Client: The target is CpoB from Gammaproteobacteria: MNPKHAAGLVLLLGLGWGLAGTAPAGQGDLEARVTKLEQRLDSGALIEMMNTLDALQREVRELRGEVEMQGHALEQLRKRQHDLYLDIDRRLQALEAARTLPTAPAATPANSTAAPAAGAPQAPGGTGGQGATPEAIRAAYEKALAILHDGRYAEAAQAFTDFLARYPRNPYSDNAQYWLGETWYVSRDYDRALAEFTKVVQDYPDSPKVPDALLKIGFVQYEKKQWDAARRTLEAVVGRYPGTTAARLAARRLDRMKREGH

The starting nanobody is: EVQLVESGGGVVQPGGSLRLSCAASGFTVEYANMYWYRQAAGIERELIARILVLPPPKYVDSVKGRFTISRDNSENTMYLQMNSLRAEDTGLYYCAASVASSRSSRGIKYWGQGTLVTVSS

Computed backbone of the complex, before any changes:
């Protein structure tokens, strides 16, 4: 019998609390009592412990199977919740934009106005920025989002670009910037997706969209085979936004990258 | 407990250089959004430089090319290298950090006590 195979039995035999010999009276009586205890341990207690161990191992296997099934169901529910969150987020931002429009002071002073939008035809200076009501801004945002949901990606990108140019500082600006990045991402235009998601993080660093934008930047960098950049970005998501869906997705991609040798 | 401790301020002549340090405890600077603010007498604090978890750092126009923000993750410290100092750079310099909480992606903002920089001849 190999004692290495009985590591658990050694622990059970570690119940050997002082087998203290003691009174010299009744040496035969003490020896008989020790023998009887040893027989109980060998025949009754050990068999019960082995039966209990088998039952526990069976329960562990059954619980593992149940955990795996519940893990799959939880992942499906998480996906549905994420999809619902995106829809609810769209609707809540519309309501918040209508209520918080007067509270949008200038963002960081880092946005110099010297960088015009390149590549789009420049409309002559539009009508004054005060021409838009909160309702008109929300309607333009909702229209762009509806085009995206229809899968008309080129039109959606143009609509979000026009929205951001026409209403540069409004309560929907961070969301519109994010969806523009997403529009390019699902179109597999990774260069443009990277640029637009980067603006979410840089121009709206306190936005609730930042964890998702940073995650998408990491995914874009991964698709572009920028392995060191992708790893750093995904690690930042995990480190700064622990407990978020973005952090869990970032950690999964990091694990996959390690298995791929990246 | 989150703490930020600035150091490295002092008196310097115009054209001179200083390096400010912001030692952090209670969080990891690598995953924080970090900021330098400046406050001249009688004026509100102004953001002058920031370093987010995503590069690059950003600066206000009045300090671009002269100031460099950085961090050393091994020392858990943020720096502001200030070159070509001018009289208008005189003021109280604060570091700040936005540290994410488990309940909010927006983060909680913490402030240091400030370090004084005087640029005079």
């Amino acid at each position: 019998m190999n004692p290495k195979h009985a590591a658990g039995l050694v622990l059970l035999l570690g119940l050997g609390w002082g087998l203290a010999g003691t009174a010299p009276a009744g040496q035969g009586d003490l020896e008989a009592r020790v023998t009887k205890l040893e027989q109980r341990l060998d025949s009754g207690a050990l068999i019960e412990m082995m039966n209990t161990l088998d039952a526990l191992q069976r329960e562990v296997r059954e619980l593992r199977g149940e955990v795996e099934m519940q893990g799959h169901a939880l992942e499906q529910l998480r996906k549905r919740q994420h999809d619902l969150y995106l829809d609810i987020d769209r609707r809540l931002q519309a309501l918040e934009a209508a209520r918080t429009l007067p509270t949008a002071p200038a963002a960081t002073p880092a946005n110099s106005t010297a960088a015009p939008a390149a590549g789009a035809p420049q409309a002559p200076g539009g009508t004054g920025g005060q021409g838009a009501t909160p309702e008109a801004i929300r309607a333009a945002y909702e229209k762009a989002l509806a085009i995206l949901h229809d899968g008309r990606y080129a039109e959606a990108a143009q609509a979000f670009t026009d929205f951001l140019a026409r209403y540069p500082r409004n309560p929907y600006s961070d969301n519109a910037q994010y969806w523009l990045g997403e529009t390019w991402y699902v179109s597999r235009d990774y260069d443009r997706a990277l640029a637009e998601f980067t603006k979410v993080v840089q121009d709206y660093p306190d936005s609730p969209k930042v964890p998702d934008a940073l995650l998408k930047i990491g995914f874009v960098q991964y698709e572009k085979k920028q392995w060191d950049a992708a790893r750093r970005t995904l690690e930042a998501v995990v480190g700064r936004y622990p407990g978020t869906t973005a952090a869990r997705l970032a950690a999964r991609r990091l694990d996959r990258m390690k298995r791929e040798g990246h | 407990e989150v703490q930020l401790v600035e150091s490295g301020g002092g008196v310097v002549q115009p054209g001179g250089s200083l390096r400010l340090s912001c030692a952090a405890s209670g969080f990891t600077v690598e995953y924080a959004n970090m900021y330098w603010y400046r406050q001249a007498a009688g004026i509100e604090r102004e953001l002058i430089a920031r370093i987010l978890v995503l590069p690059p750092p950003k600066y206000v126009d009045s300090v671009k090319g002269r100031f460099t923000i950085s961090r050393d993750n091994s020392e858990n410290t943020m720096y502001l290298q200030m070159n070509s100092l001018r009289a208008e750079d005189t003021g109280l310099y604060y570091c700040a950090a936005s540290v994410a909480s488990s309940r909010s992606s927006r983060g909680i903002k913490y402030w240091g006590q400030g370090t004084l920089v005087t640029v005079s001849s």

Where do they meet?

Consultant: The modeled site spans target helices bearing Q202 and R240, and loops around D206 and Y241. Numbering is sequential along each chain, so residues above 121 are always the target's. All structures and binding effects here are computed, with none tested experimentally.

Client: Each round mutates the parent sequence, the best nanobody so far. How does P55A with R106H compare? P55's backbone hydrogen-bonds to Q202, and R106 rests against D206.

Consultant: It is predicted to bind far more weakly. No reliable pose emerges. Losing proline's rigidity or arginine's charge could be responsible.

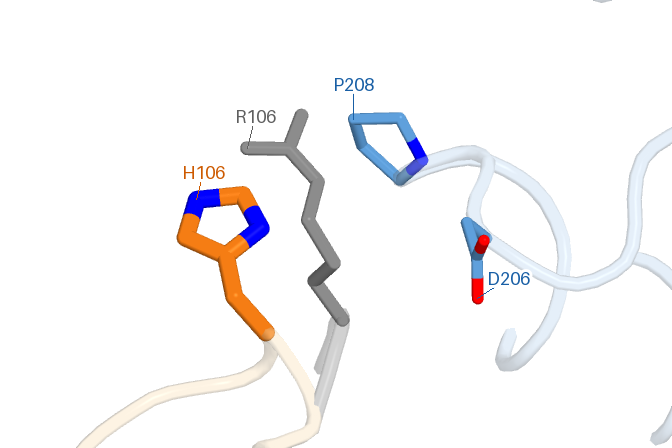
R106H overlaid on the parent pose near D206 and P208, with old side chains gray, new ones orange and target residues blue. The close-ups each come from a single predicted structure, whose polar contacts are dashed; the text follows the consensus of the predictions, so the two can differ.

Client: What do L52M and P56H do to complex formation? L52 touches Q202 and P205, and P56's backbone bonds to Q202.

Consultant: It is predicted to be strongly disfavored, with no dependable pose. Both mutations may loosen CDR2.

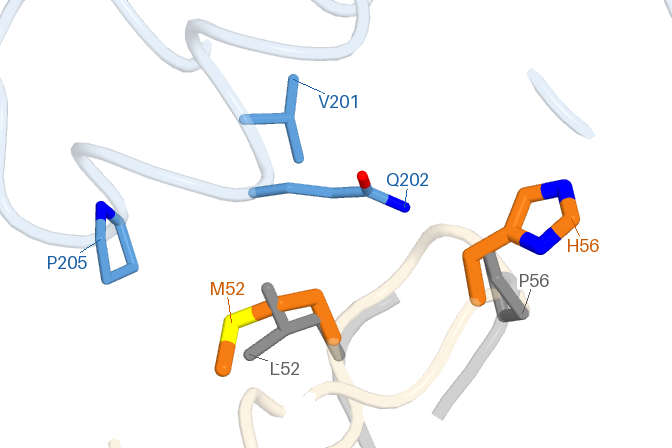
L52M and P56H with target V201, Q202 and P205.

Client: L52E and K58L replace that leucine and a lysine that touches Q202 and salt-bridges D203. True or false: recognition suffers?

Consultant: True, severely, in the prediction. The placement is uncertain, but adding an acid and removing a base plausibly suits this acidic patch poorly.

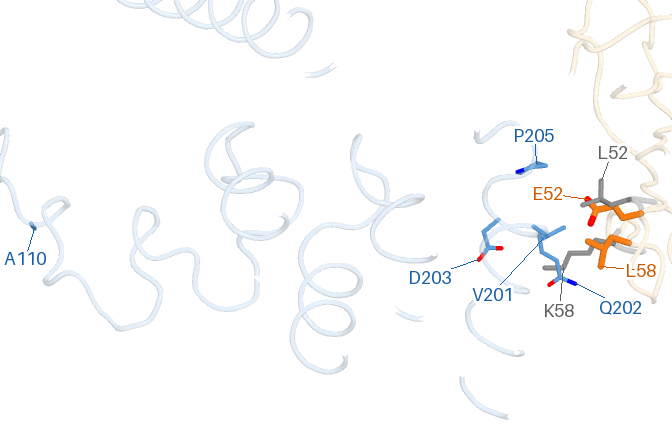
L52E and K58L with target Q202, D203 and P205.

Client: How does A100Y compare? A100, in CDR3, touches R240.

Consultant: It is predicted to bind about as well as the parent sequence, which stays. Y100 reaches Y241 and T244, and new hydrogen bonds form elsewhere, but CDR2 loses contacts, perhaps canceling the gain.

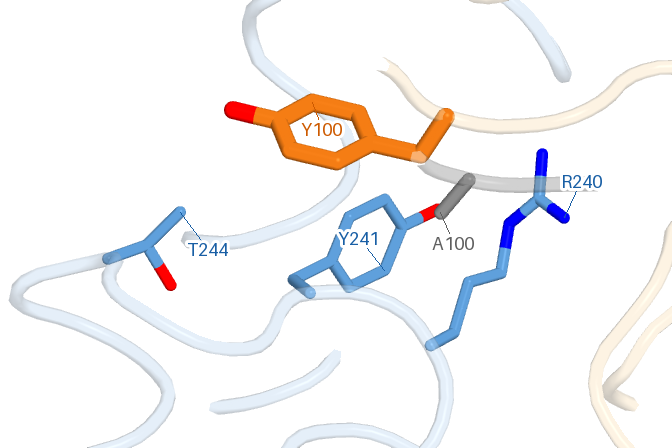
A100Y with target R240, Y241 and T244.

Client: Predict complex formation with S98W. S98 hydrogen-bonds to R240 through backbone and side chain.

Consultant: It is predicted to be strongly disfavored. No pose is trustworthy; tryptophan probably crowds a spot suited to a small hydroxyl.

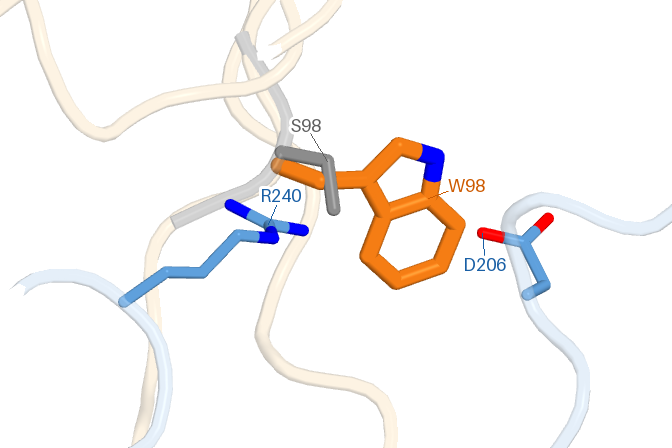
S98W overlaid on the parent pose near target D206 and R240.

Client: Would Y31W with G107T impair recognition, or not? Y31, in CDR1, lies against A236, G239 and R240, its backbone bonding to R240. G107 has no lasting contact.

Consultant: No, predicted recognition improves, and this becomes the parent sequence. W31 keeps those contacts and adds E235, while T107 and S98 hydrogen-bond to D206. The pose shifts, and P55 and P56 release Q202. The bonds to D206 may help, though neither mutation is isolated.

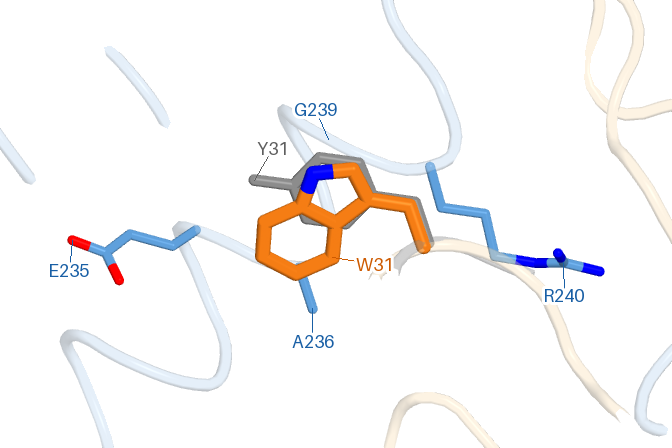
Y31W with target E235, A236, G239 and R240, the old binder overlaid on the new pose.

Client: How does A100Y compare on this background, where A100 touches R240 and Y241?

Consultant: It is predicted to bind more tightly and is carried forward. The pose shifts, and the ring again meets Y241 and T244. This time CDR2 keeps its contacts, which may explain why the same mutation fares differently.

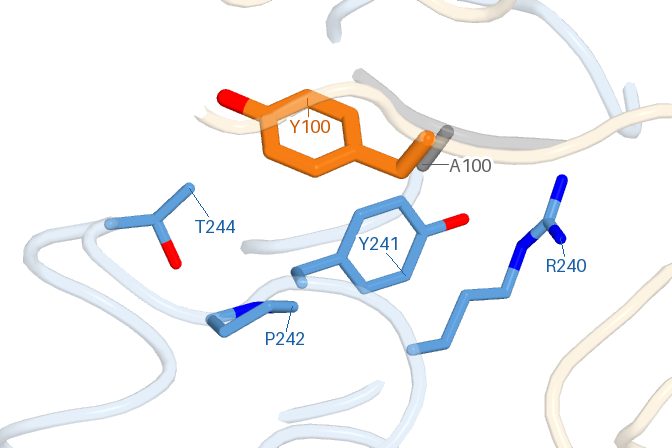
A100Y with target R240, Y241, P242 and T244.

Client: What does N33G do to complex formation? N33 sits against R240.

Consultant: The prediction strongly disfavors it, with no settled pose. Glycine likely removes support for R240 and makes CDR1 floppier.

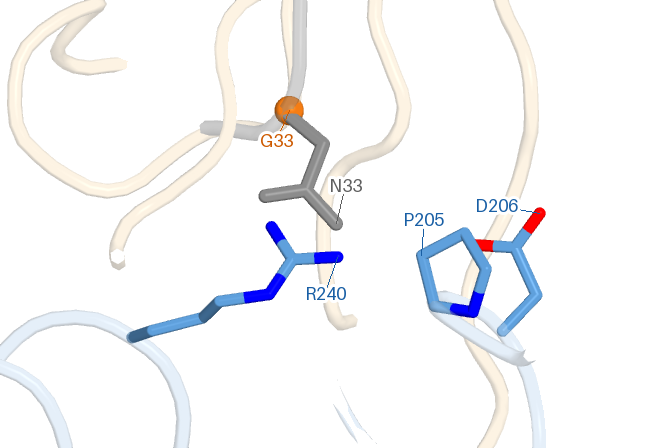
N33G overlaid on the parent pose near target P205, D206 and R240.

Client: True or false: E30R, W31Y and S102E together impair recognition? E30 has no stable contact, W31 covers E235, A236, G239 and R240, and S102 grazes P242.

Consultant: False; predicted recognition improves, and all three enter the parent sequence. Y31 gives up E235, E102 settles against P242, and R30 has no stable partner. The P242 packing may help, but credit cannot be divided.

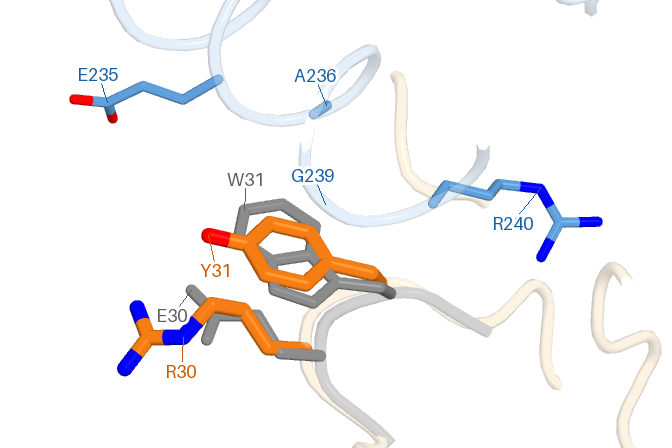
W31Y and E30R with target E235, A236, G239 and R240.

Client: How does V53Y with E102F compare? V53 touches A236 and R240, and E102 touches P242.

Consultant: Predicted binding is far weaker, without a credible pose. Tyrosine may be too bulky for valine's space, though F102 could also be responsible.

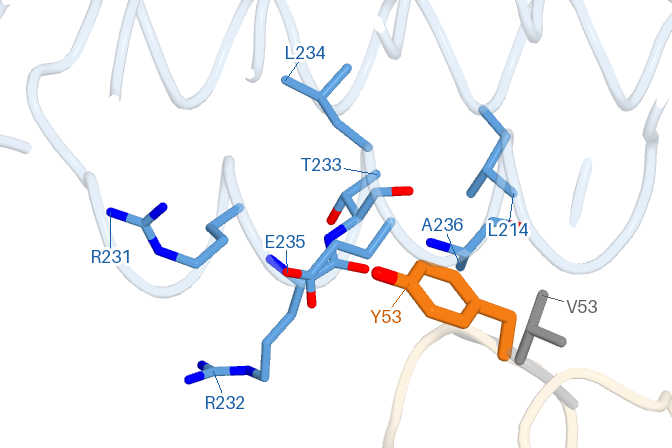
V53Y overlaid on the parent pose near target L214, E235 and A236.

Client: Predict complex formation with Y100M. Y100 leans on Y241 and T244.

Consultant: It is predicted to be strongly disfavored. M100 touches the same residues, while E102 loses P242. A flat ring may fill this surface and brace CDR3 better than a flexible chain.

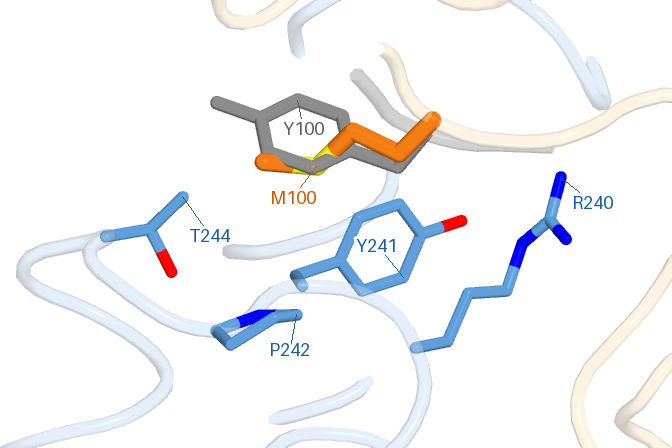
Y100M with target Y241, P242 and T244.

Client: Would Y31D with Y100N impair recognition, or not? Y31 covers A236, G239 and R240; Y100 covers Y241 and T244.

Consultant: Yes, predicted recognition falls sharply, and no pose is convincing. Small polar side chains probably cannot replace the rings' broad packing.

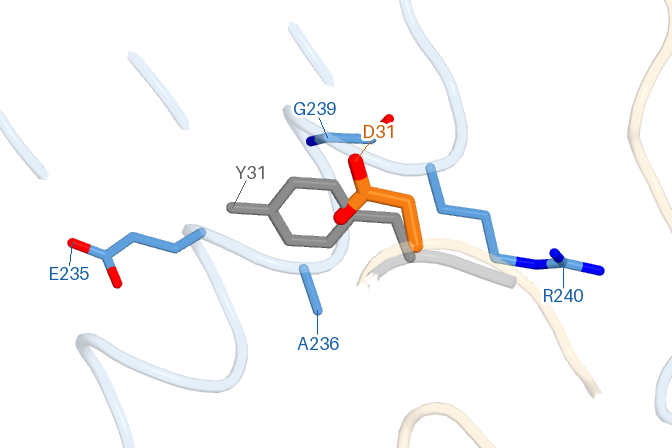
Y31D overlaid on the parent pose near target E235, A236, G239 and R240.

Client: How does A32V with Y35W compare? A32 only brushes R240, as Y35 does P205.

Consultant: It is predicted to bind far more weakly. Both contacts stay marginal, with W35 also grazing D206, but R50 loses a bond to Q202 and V53 leaves R240. The extra bulk may disturb neighboring residues.

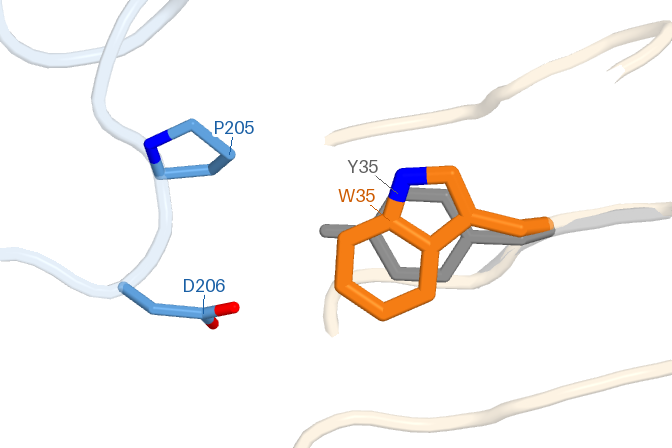
Y35W with target P205 and D206, the old binder overlaid on the new pose.

Client: What do R50N and K58S do to complex formation? R50 hydrogen-bonds to the backbone and side chain of Q202, which K58 just skims.

Consultant: It is predicted to be strongly disfavored. The pose shifts, and neither replacement holds a contact, probably because both are too short.

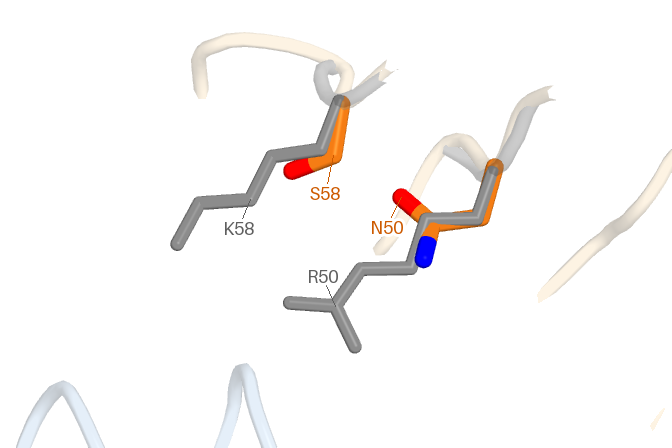
R50N and K58S, the old binder overlaid on the new pose, with no target residue close enough to draw.

Client: True or false: T107M impairs recognition? T107 now lightly touches D206 and R240.

Consultant: True, predicted recognition is impaired. M107 presses against D206 and the pose shifts. N33 gains hydrogen bonds, but S98 loses its backbone bond to R240. A greasy chain may suit the acidic D206 less than threonine does.

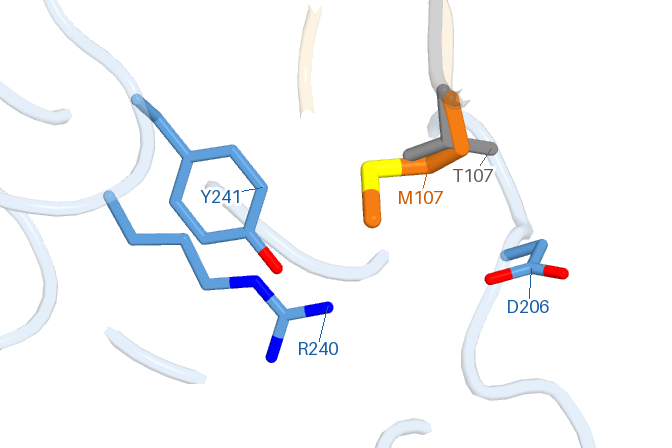
T107M with target D206, R240 and Y241, the old binder overlaid on the new pose.

Client: Which variant ranks highest overall?

Consultant: The one carrying E30R, A100Y, S102E and G107T, predicted to bind far better than the start, in a confident pose: EVQLVESGGGVVQPGGSLRLSCAASGFTVRYANMYWYRQAAGIERELIARILVLPPPKYVDSVKGRFTISRDNSENTMYLQMNSLRAEDTGLYYCAASVYSERSSRTIKYWGQGTLVTVSS

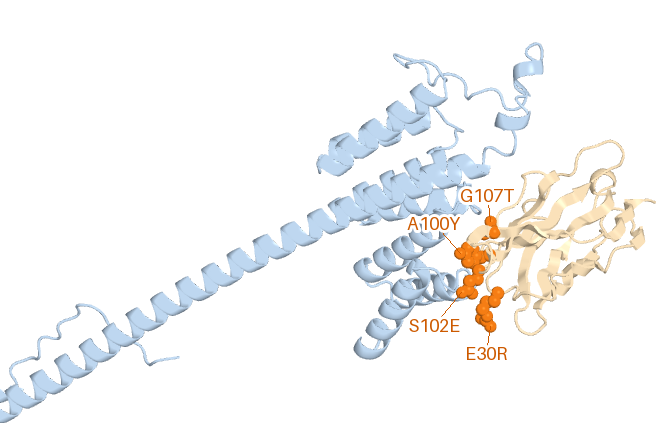
The final complex, target pale blue and binder pale orange, with side chains that differ from the start as orange spheres.

Client: What does this target want from a binder?

Consultant: The predictions favor aromatic rings at binder position 31, over A236, G239 and R240, and at 100, against Y241 and T244, although the latter's benefit depends on the background. Compact N33, V53 and S98 surround R240, with S98 also bonding to D206. A long hydrogen-bond donor, R50, holds Q202, while aliphatic L52 covers Q202 and P205, and L54 covers T198, V201 and L214. E102 meets P242, and threonine is preferred to methionine at 107.

They disfavor glycine at 33, tryptophan at 98 and methionine at 100. Judging only from paired mutations, they also discourage shortening R50, replacing L52 or the prolines at 55 and 56, and adding bulk at 32, 35 or 53.